User: The target is the tail terminator from Streptomyces, with this sequence: MSFLPDVVDGLARLLDEQDIGTYRPDGLYAEGETAITDTVMPEAPDRAIVLTAYPVQESATLTDTVLAVQVRTRAGPDPREAAALDDDVFAVLQSLGPRTFGSARVSLIYRFSAASLGTDANGRHERTSNYRVRAHRPHPRLE

The starting binder is a nanobody, numbered sequentially along its chain: DVQLQASGGGSVQAGGSLRLSCVASQNIDFAVEIGWYRQVPGSQRERVALIFYGGTEYAGSVEGRFTISRDNAKNSIYLQMNNLKPEDSAVYYCRALGDREYWGQGTQVTVSS

A model of the two together, with the target as the first chain:
């Protein structure tokens, strides 16, 4: 699965570009930001969008791979805030047209799973949404 | 349709242990996330433990005392609960999440001081 890091990085940057949150893969997040992160749910700030890519057994070909991305959204104690973040992510990602993210050409993305995760120890509400991603490696030079 | 059957609840003294089991009516390979939640009457259902691709996660109040596991070969989800406290008394529900949410019926845990 050579595509996972490029897919996550590409989606995170897209969400940042659309002003859904701020993506700082090598930095820290300020209070009041909506943090976009890869895999790790940060302790702070309260508002977070966490992307976790994982493989799917339904790959069609070596170059036409289906993978998935979990998107966890968290905000404050009002569950409507996390739901709004989840909806904002959905509006950007659902049925996204073809894009290239590093070594991955994404042709289709759609949400297949969504649910509440309840609240964390600090009373912050979380949601989980899982997206299927159809991607392939752009036509490489043969070796 | 997938049905989840939870069991293993009961009454125990504080400091004791219980192991909850949740058996699915068919394989749980479909589940991208699984977990245990608990609920006391009049309160919202509280997240206890999750398994997802990125690892496991525990509520702070149970970390170090509880261990979630899954055995896909047995279509089962487990919660090992050690050093139980009266605050852990609740109905415990297992959940499997794929294209749909599937919930177990719940199993009562009662911890006496």

Model: All structures and outcomes here come from computation, not from experiment.

User: With proline in place of the binder's Gly54 and serine in place of its Arg95, would it hold the target more firmly?

Model: No, it is predicted to hold far less firmly. Arg95 in CDR3 originally hydrogen-bonds to the backbone of the target's Ser116, while Gly54 in CDR2 has no steady contact. After the swaps, no reliable binding arrangement emerges. Serine may be too short, or proline may distort the loop, but this step cannot separate the two.

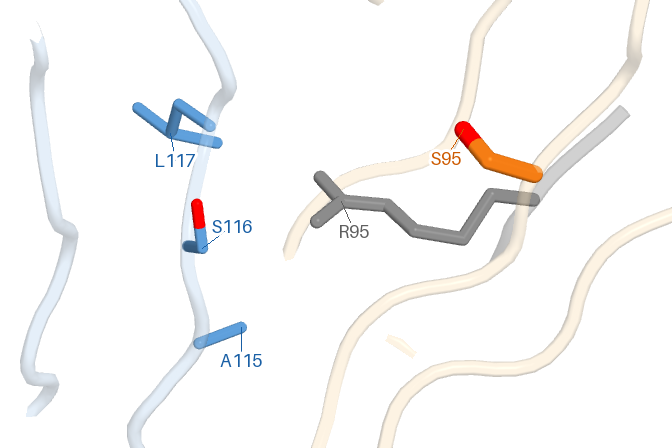
Serine (orange) in place of Arg95 (gray), with the target's Ala115, Ser116 and Leu117 in blue. In every panel, a dashed line is a polar contact in that particular model; some don't hold up in repeat predictions, and the text doesn't count them.

User: Would I regret ordering glutamine in place of Glu101?

Model: Probably; predicted binding gets worse. Either CDR3 side chain rests against the target's Ala115, but the binder's Glu33 loses its hydrogen bond to the target's Asn130. Removing the charge may shift the fit indirectly.

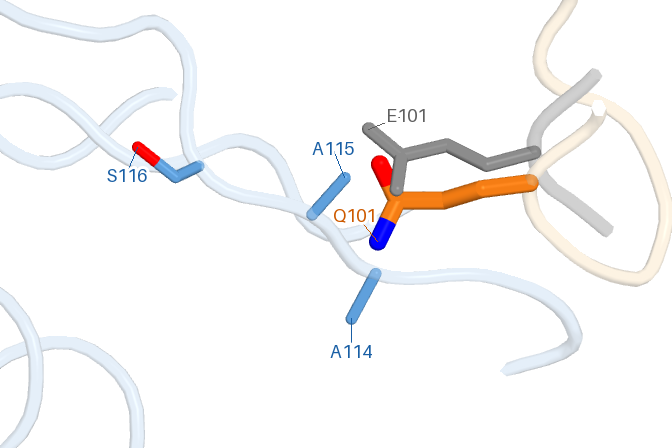
Glutamine in place of Glu101, with the target's Ala114, Ala115 and Ser116.

User: Does isoleucine in place of Glu33 weaken the interaction?

Model: No, the modelled interaction tightens, and this becomes the current lead. Glu33 in CDR1 hydrogen-bonds to the target's Gln70, Thr128 and Asn130, whereas isoleucine lies against its Leu117. The binder's Val32 backbone gains a hydrogen bond to Gln70, and its Tyr37 bonds to Leu117's backbone, though contacts with the target's Pro55 and Ala115 go. A hydrophobic group probably suits this spot better than a charge, which is costly to bury.

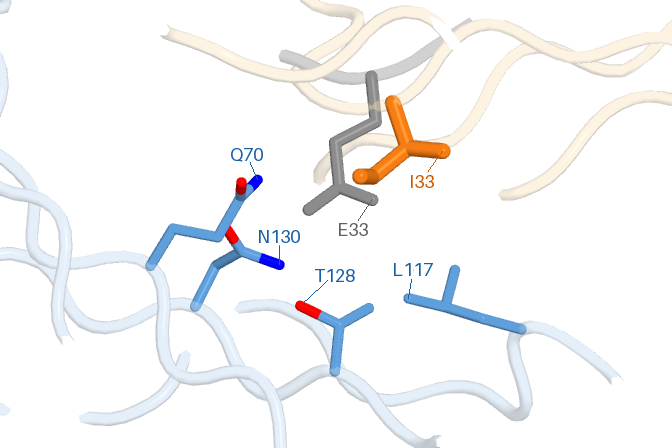
Isoleucine in place of Glu33, with the target's Gln70, Leu117, Thr128 and Asn130.

User: Would leucine in place of Phe52, plus glutamate in place of Asp99, give a firmer hold?

Model: Yes, the predicted hold is firmer, and both swaps join the current lead. Phe52 in CDR2 only grazes the target's Gln70 and Arg72, while leucine settles against Arg72. In CDR3, the longer glutamate leans on the target's Phe112, which aspartate hardly reaches. The binder's Ile33 also meets the target's Thr128, although Val32 loses contact with the target's Tyr54 and Gln70. Either swap, or both, could be responsible.

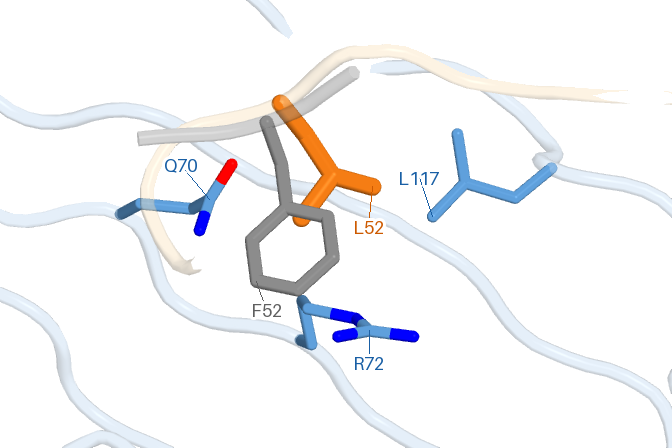
Leucine in place of Phe52, with the target's Gln70, Arg72 and Leu117.

User: Is isoleucine in place of Leu97 something I'd regret?

Model: Not really; predicted binding is about the same, so the current lead stays. These similarly sized side chains both cover the target's Ala115 from CDR3. The binder's Tyr53 picks up a contact with the target's Thr52, with no evident benefit.

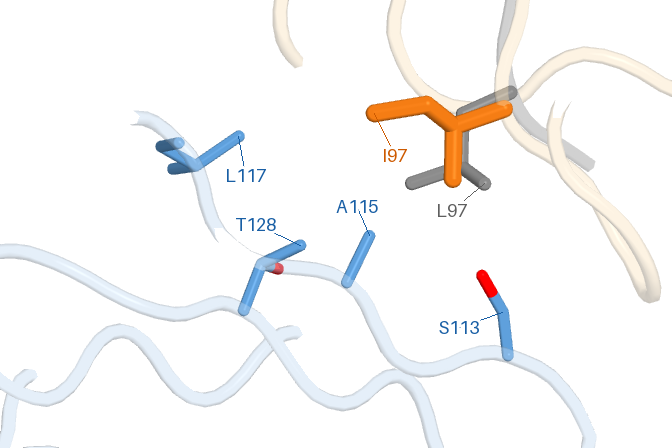
Isoleucine in place of Leu97, with the target's Ser113, Ala115, Leu117 and Thr128.

User: Does tyrosine in place of Glu99 loosen the interaction?

Model: Yes, it is predicted to weaken. Glutamate lies against the target's Phe112, but tyrosine only brushes it. Aromatic rings can stack, yet this one apparently cannot settle where the flexible glutamate does.

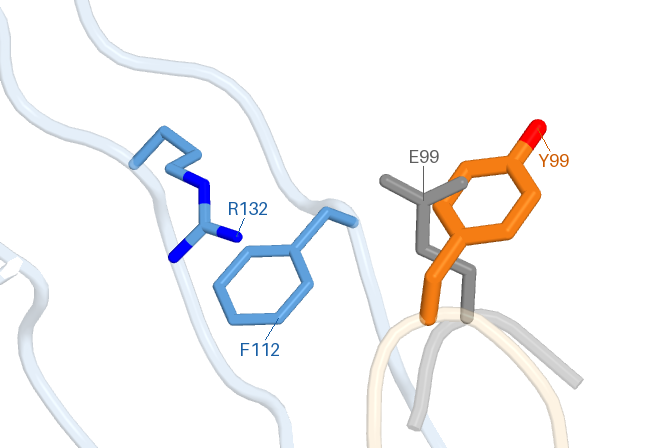
Tyrosine in place of Glu99, with the target's Phe112 and Arg132.

User: Would the binder grip harder with glutamate in place of Tyr53?

Model: No, the computed grip is about as firm as before, and tyrosine stays. Both CDR2 residues contact the target's Tyr54 and make a backbone hydrogen bond to its Gln70. Glutamate also presses against Gln70, and the binder's Val32 regains its bond there. The ring seems dispensable.

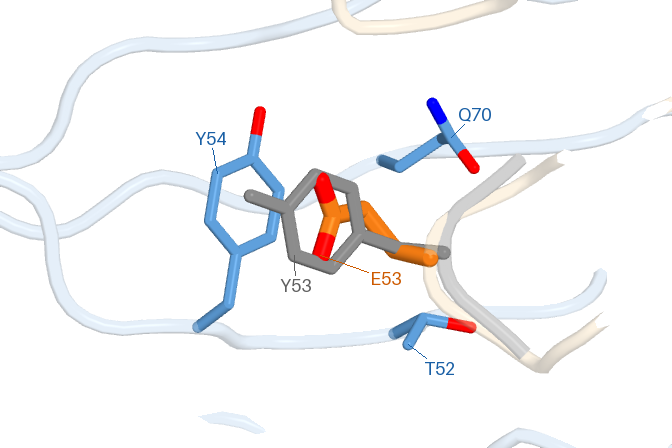
Glutamate in place of Tyr53, with the target's Thr52, Tyr54 and Gln70.

User: Would I regret aspartate in place of Glu57?

Model: No, it improves predicted binding and enters the current lead. Either acid at this CDR2 position forms a salt bridge with the target's Arg72 while sitting near the like charge of its Glu126. The new contact is between the binder's Leu52 and the target's Gln70. The shorter side chain may keep the bridge while letting the loop sit closer.

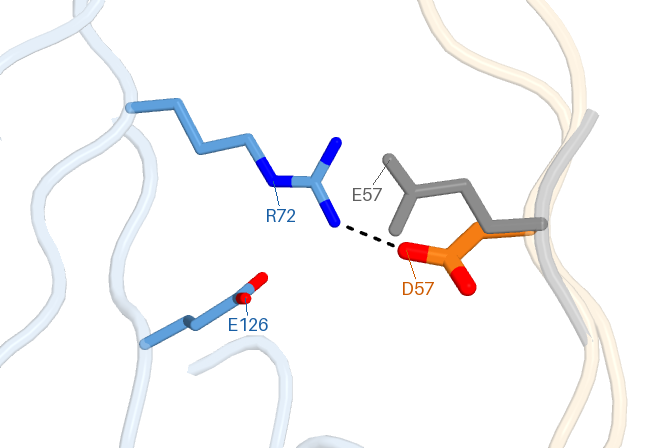
Aspartate in place of Glu57, with the target's Arg72 and Glu126.

User: Does aspartate in place of Leu97 weaken the interaction?

Model: No, the modelled interaction is essentially unaffected, and leucine is kept. Aspartate largely gives up leucine's contact with the target's Ala115, and the binder's Gly98 loses its backbone bond to the target's Ser113. Meanwhile the binder's Leu52 shifts from the target's Gln70 to Leu117. Together with the isoleucine result, this suggests a tolerant position.

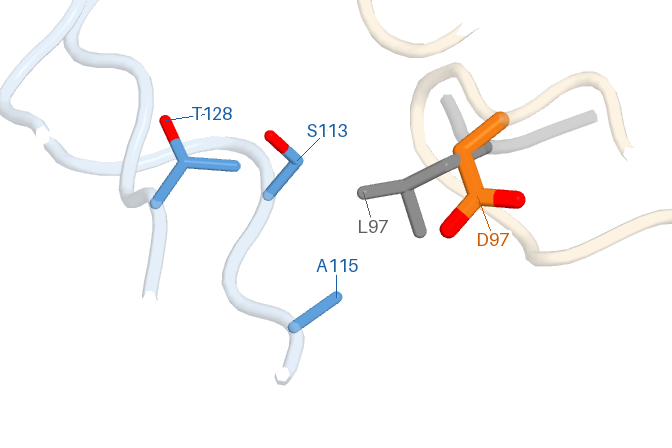
Aspartate in place of Leu97, with the target's Ser113, Ala115 and Thr128.

User: Would serine in place of Val32 make the hold firmer?

Model: No, less firm in the prediction. Valine in CDR1 nestles against the target's Phe112 and Asn130, while serine only skims its Tyr54, Gln70 and Asn130. The binder's Leu52 also leaves Gln70. A small polar group probably cannot replace valine's hydrophobic surface beside the Phe112 ring.

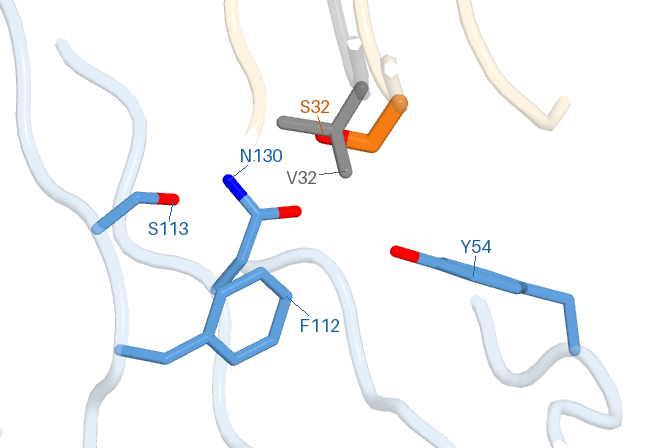
Serine in place of Val32, with the target's Tyr54, Phe112, Ser113 and Asn130.

User: Would I regret glutamate in place of Asp57, together with leucine in place of Gly98?

Model: Probably; binding is expected to get worse. Position 57 keeps its salt bridge to the target's Arg72, and position 98 its backbone bond to Ser113. But the binder's Leu52 and Tyr53 lose their contacts with the target's Gln70, though Val32 bonds to it, and Glu99 comes off the target's Phe112. Glutamate has already proved the less favored acid here, so leucine's share is unclear.

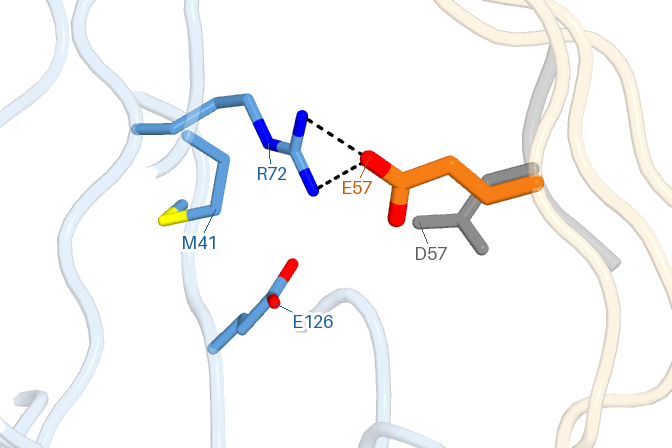
Glutamate in place of Asp57, with the target's Met41, Arg72 and Glu126.

User: Do asparagine in place of Leu52 and phenylalanine in place of Tyr53 weaken the interaction?

Model: Yes, the pair weakens it in the prediction. Asparagine scarcely meets the target's Gln70 and Arg72, where leucine sits snugly. Phenylalanine keeps the contact with the target's Tyr54 and adds Thr52, but the backbone bond to Gln70 goes. The binder's Val32 and Ile33 also part from the target's Phe112 and Thr128, respectively. Lost packing is a plausible cause, though neither swap is tested alone.

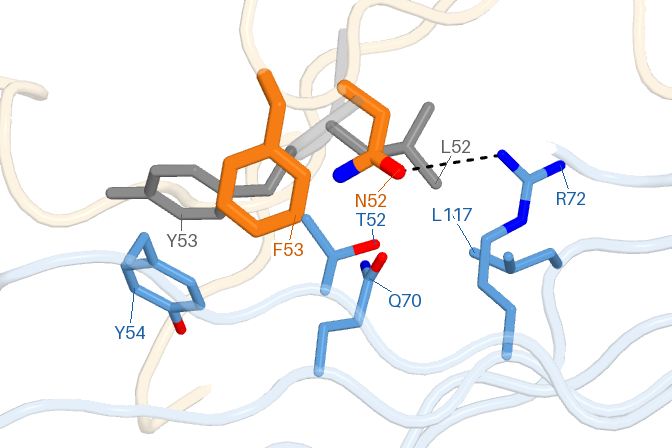
Phenylalanine in place of Tyr53 and asparagine in place of Leu52, with the target's Thr52, Tyr54, Gln70, Arg72 and Leu117.

User: Would aspartate in place of Tyr53 give a firmer grip?

Model: No, the predicted grip is much weaker. Aspartate still touches the target's Tyr54 and even hydrogen-bonds to it, but the backbone bond to Gln70 disappears. The binder's Ile33 and Leu52 lose the target's Thr128 and Gln70, respectively. Since glutamate is tolerated, charge alone is an unlikely explanation; the shorter acid may pull the loop out of position.

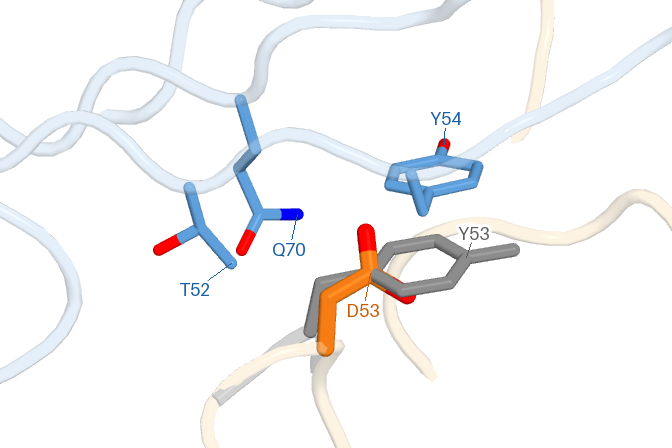
Aspartate in place of Tyr53, with the target's Thr52, Tyr54 and Gln70.

User: Is aspartate in place of Gly98 an order I'd regret?

Model: Probably; computed binding drops. The backbone bond from CDR3 to the target's Ser113 survives, and the contacts don't explain the decline. The loop may prefer a backbone shape that glycine adopts more easily.

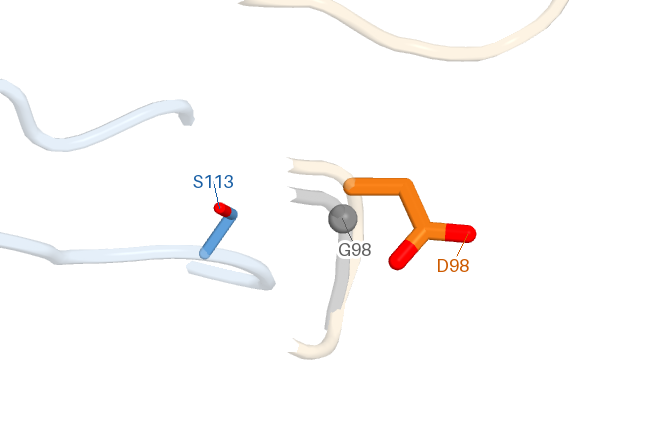
Aspartate in place of Gly98, with the target's Ser113.

User: Does leucine in place of the binder's Gly54 weaken the interaction?

Model: Yes, the modelled interaction weakens. Glycine sits at the fringe of the target's Thr39 and Thr52. Leucine makes real contact with Thr52, and the binder's Val32 bonds to the target's Gln70. However, the binder's Leu52 and Tyr53 lose Gln70, and its Ile33 loses the target's Thr128. As with proline, replacing this flexible glycine may disturb CDR2.

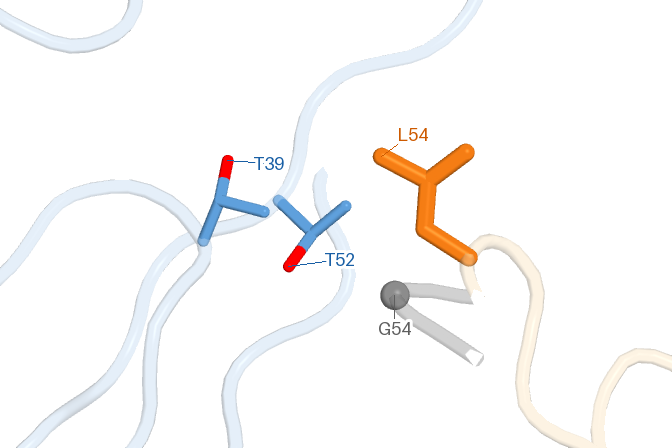
Leucine in place of Gly54, with the target's Thr39 and Thr52.

User: Which design comes out best overall?

Model: The one carrying Ile33, Leu52, Asp57 and Glu99. It is predicted to bind far better than the start, with a confidently modelled interface. Its sequence is: DVQLQASGGGSVQAGGSLRLSCVASQNIDFAVIIGWYRQVPGSQRERVALILYGGTDYAGSVEGRFTISRDNAKNSIYLQMNNLKPEDSAVYYCRALGEREYWGQGTQVTVSS

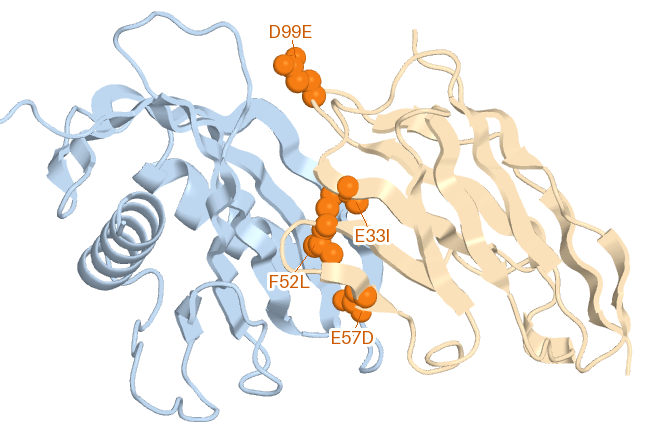
The whole final complex, with the target pale blue, the binder pale orange and the side chains that differ from the start as orange spheres.

User: What does this target want from a binder?

Model: The predictions favor hydrophobic side chains laid across its strands: Val32 against the target's Phe112 and Asn130, Ile33 against Leu117 and Thr128, and Leu52 against Gln70 and Arg72. They also favor a short acid at binder position 57, facing the target's Arg72, and glutamate over tyrosine at 99, beside Phe112.

Other contacts in the best design are not tested individually. The binder's Tyr37, Arg47 and Arg95 hydrogen-bond to the target's backbone between Ser116 and Thr119, Arg47 pairs with its Glu126, and the binder's Leu50 covers Leu117.

Binder position 97 appears forgiving, and 53 accepts tyrosine or glutamate. The predictions argue against aspartate at 53, serine at 32, a return to glutamate at 33, glutamine at 101, and the replacements tried for the glycines at 54 and 98.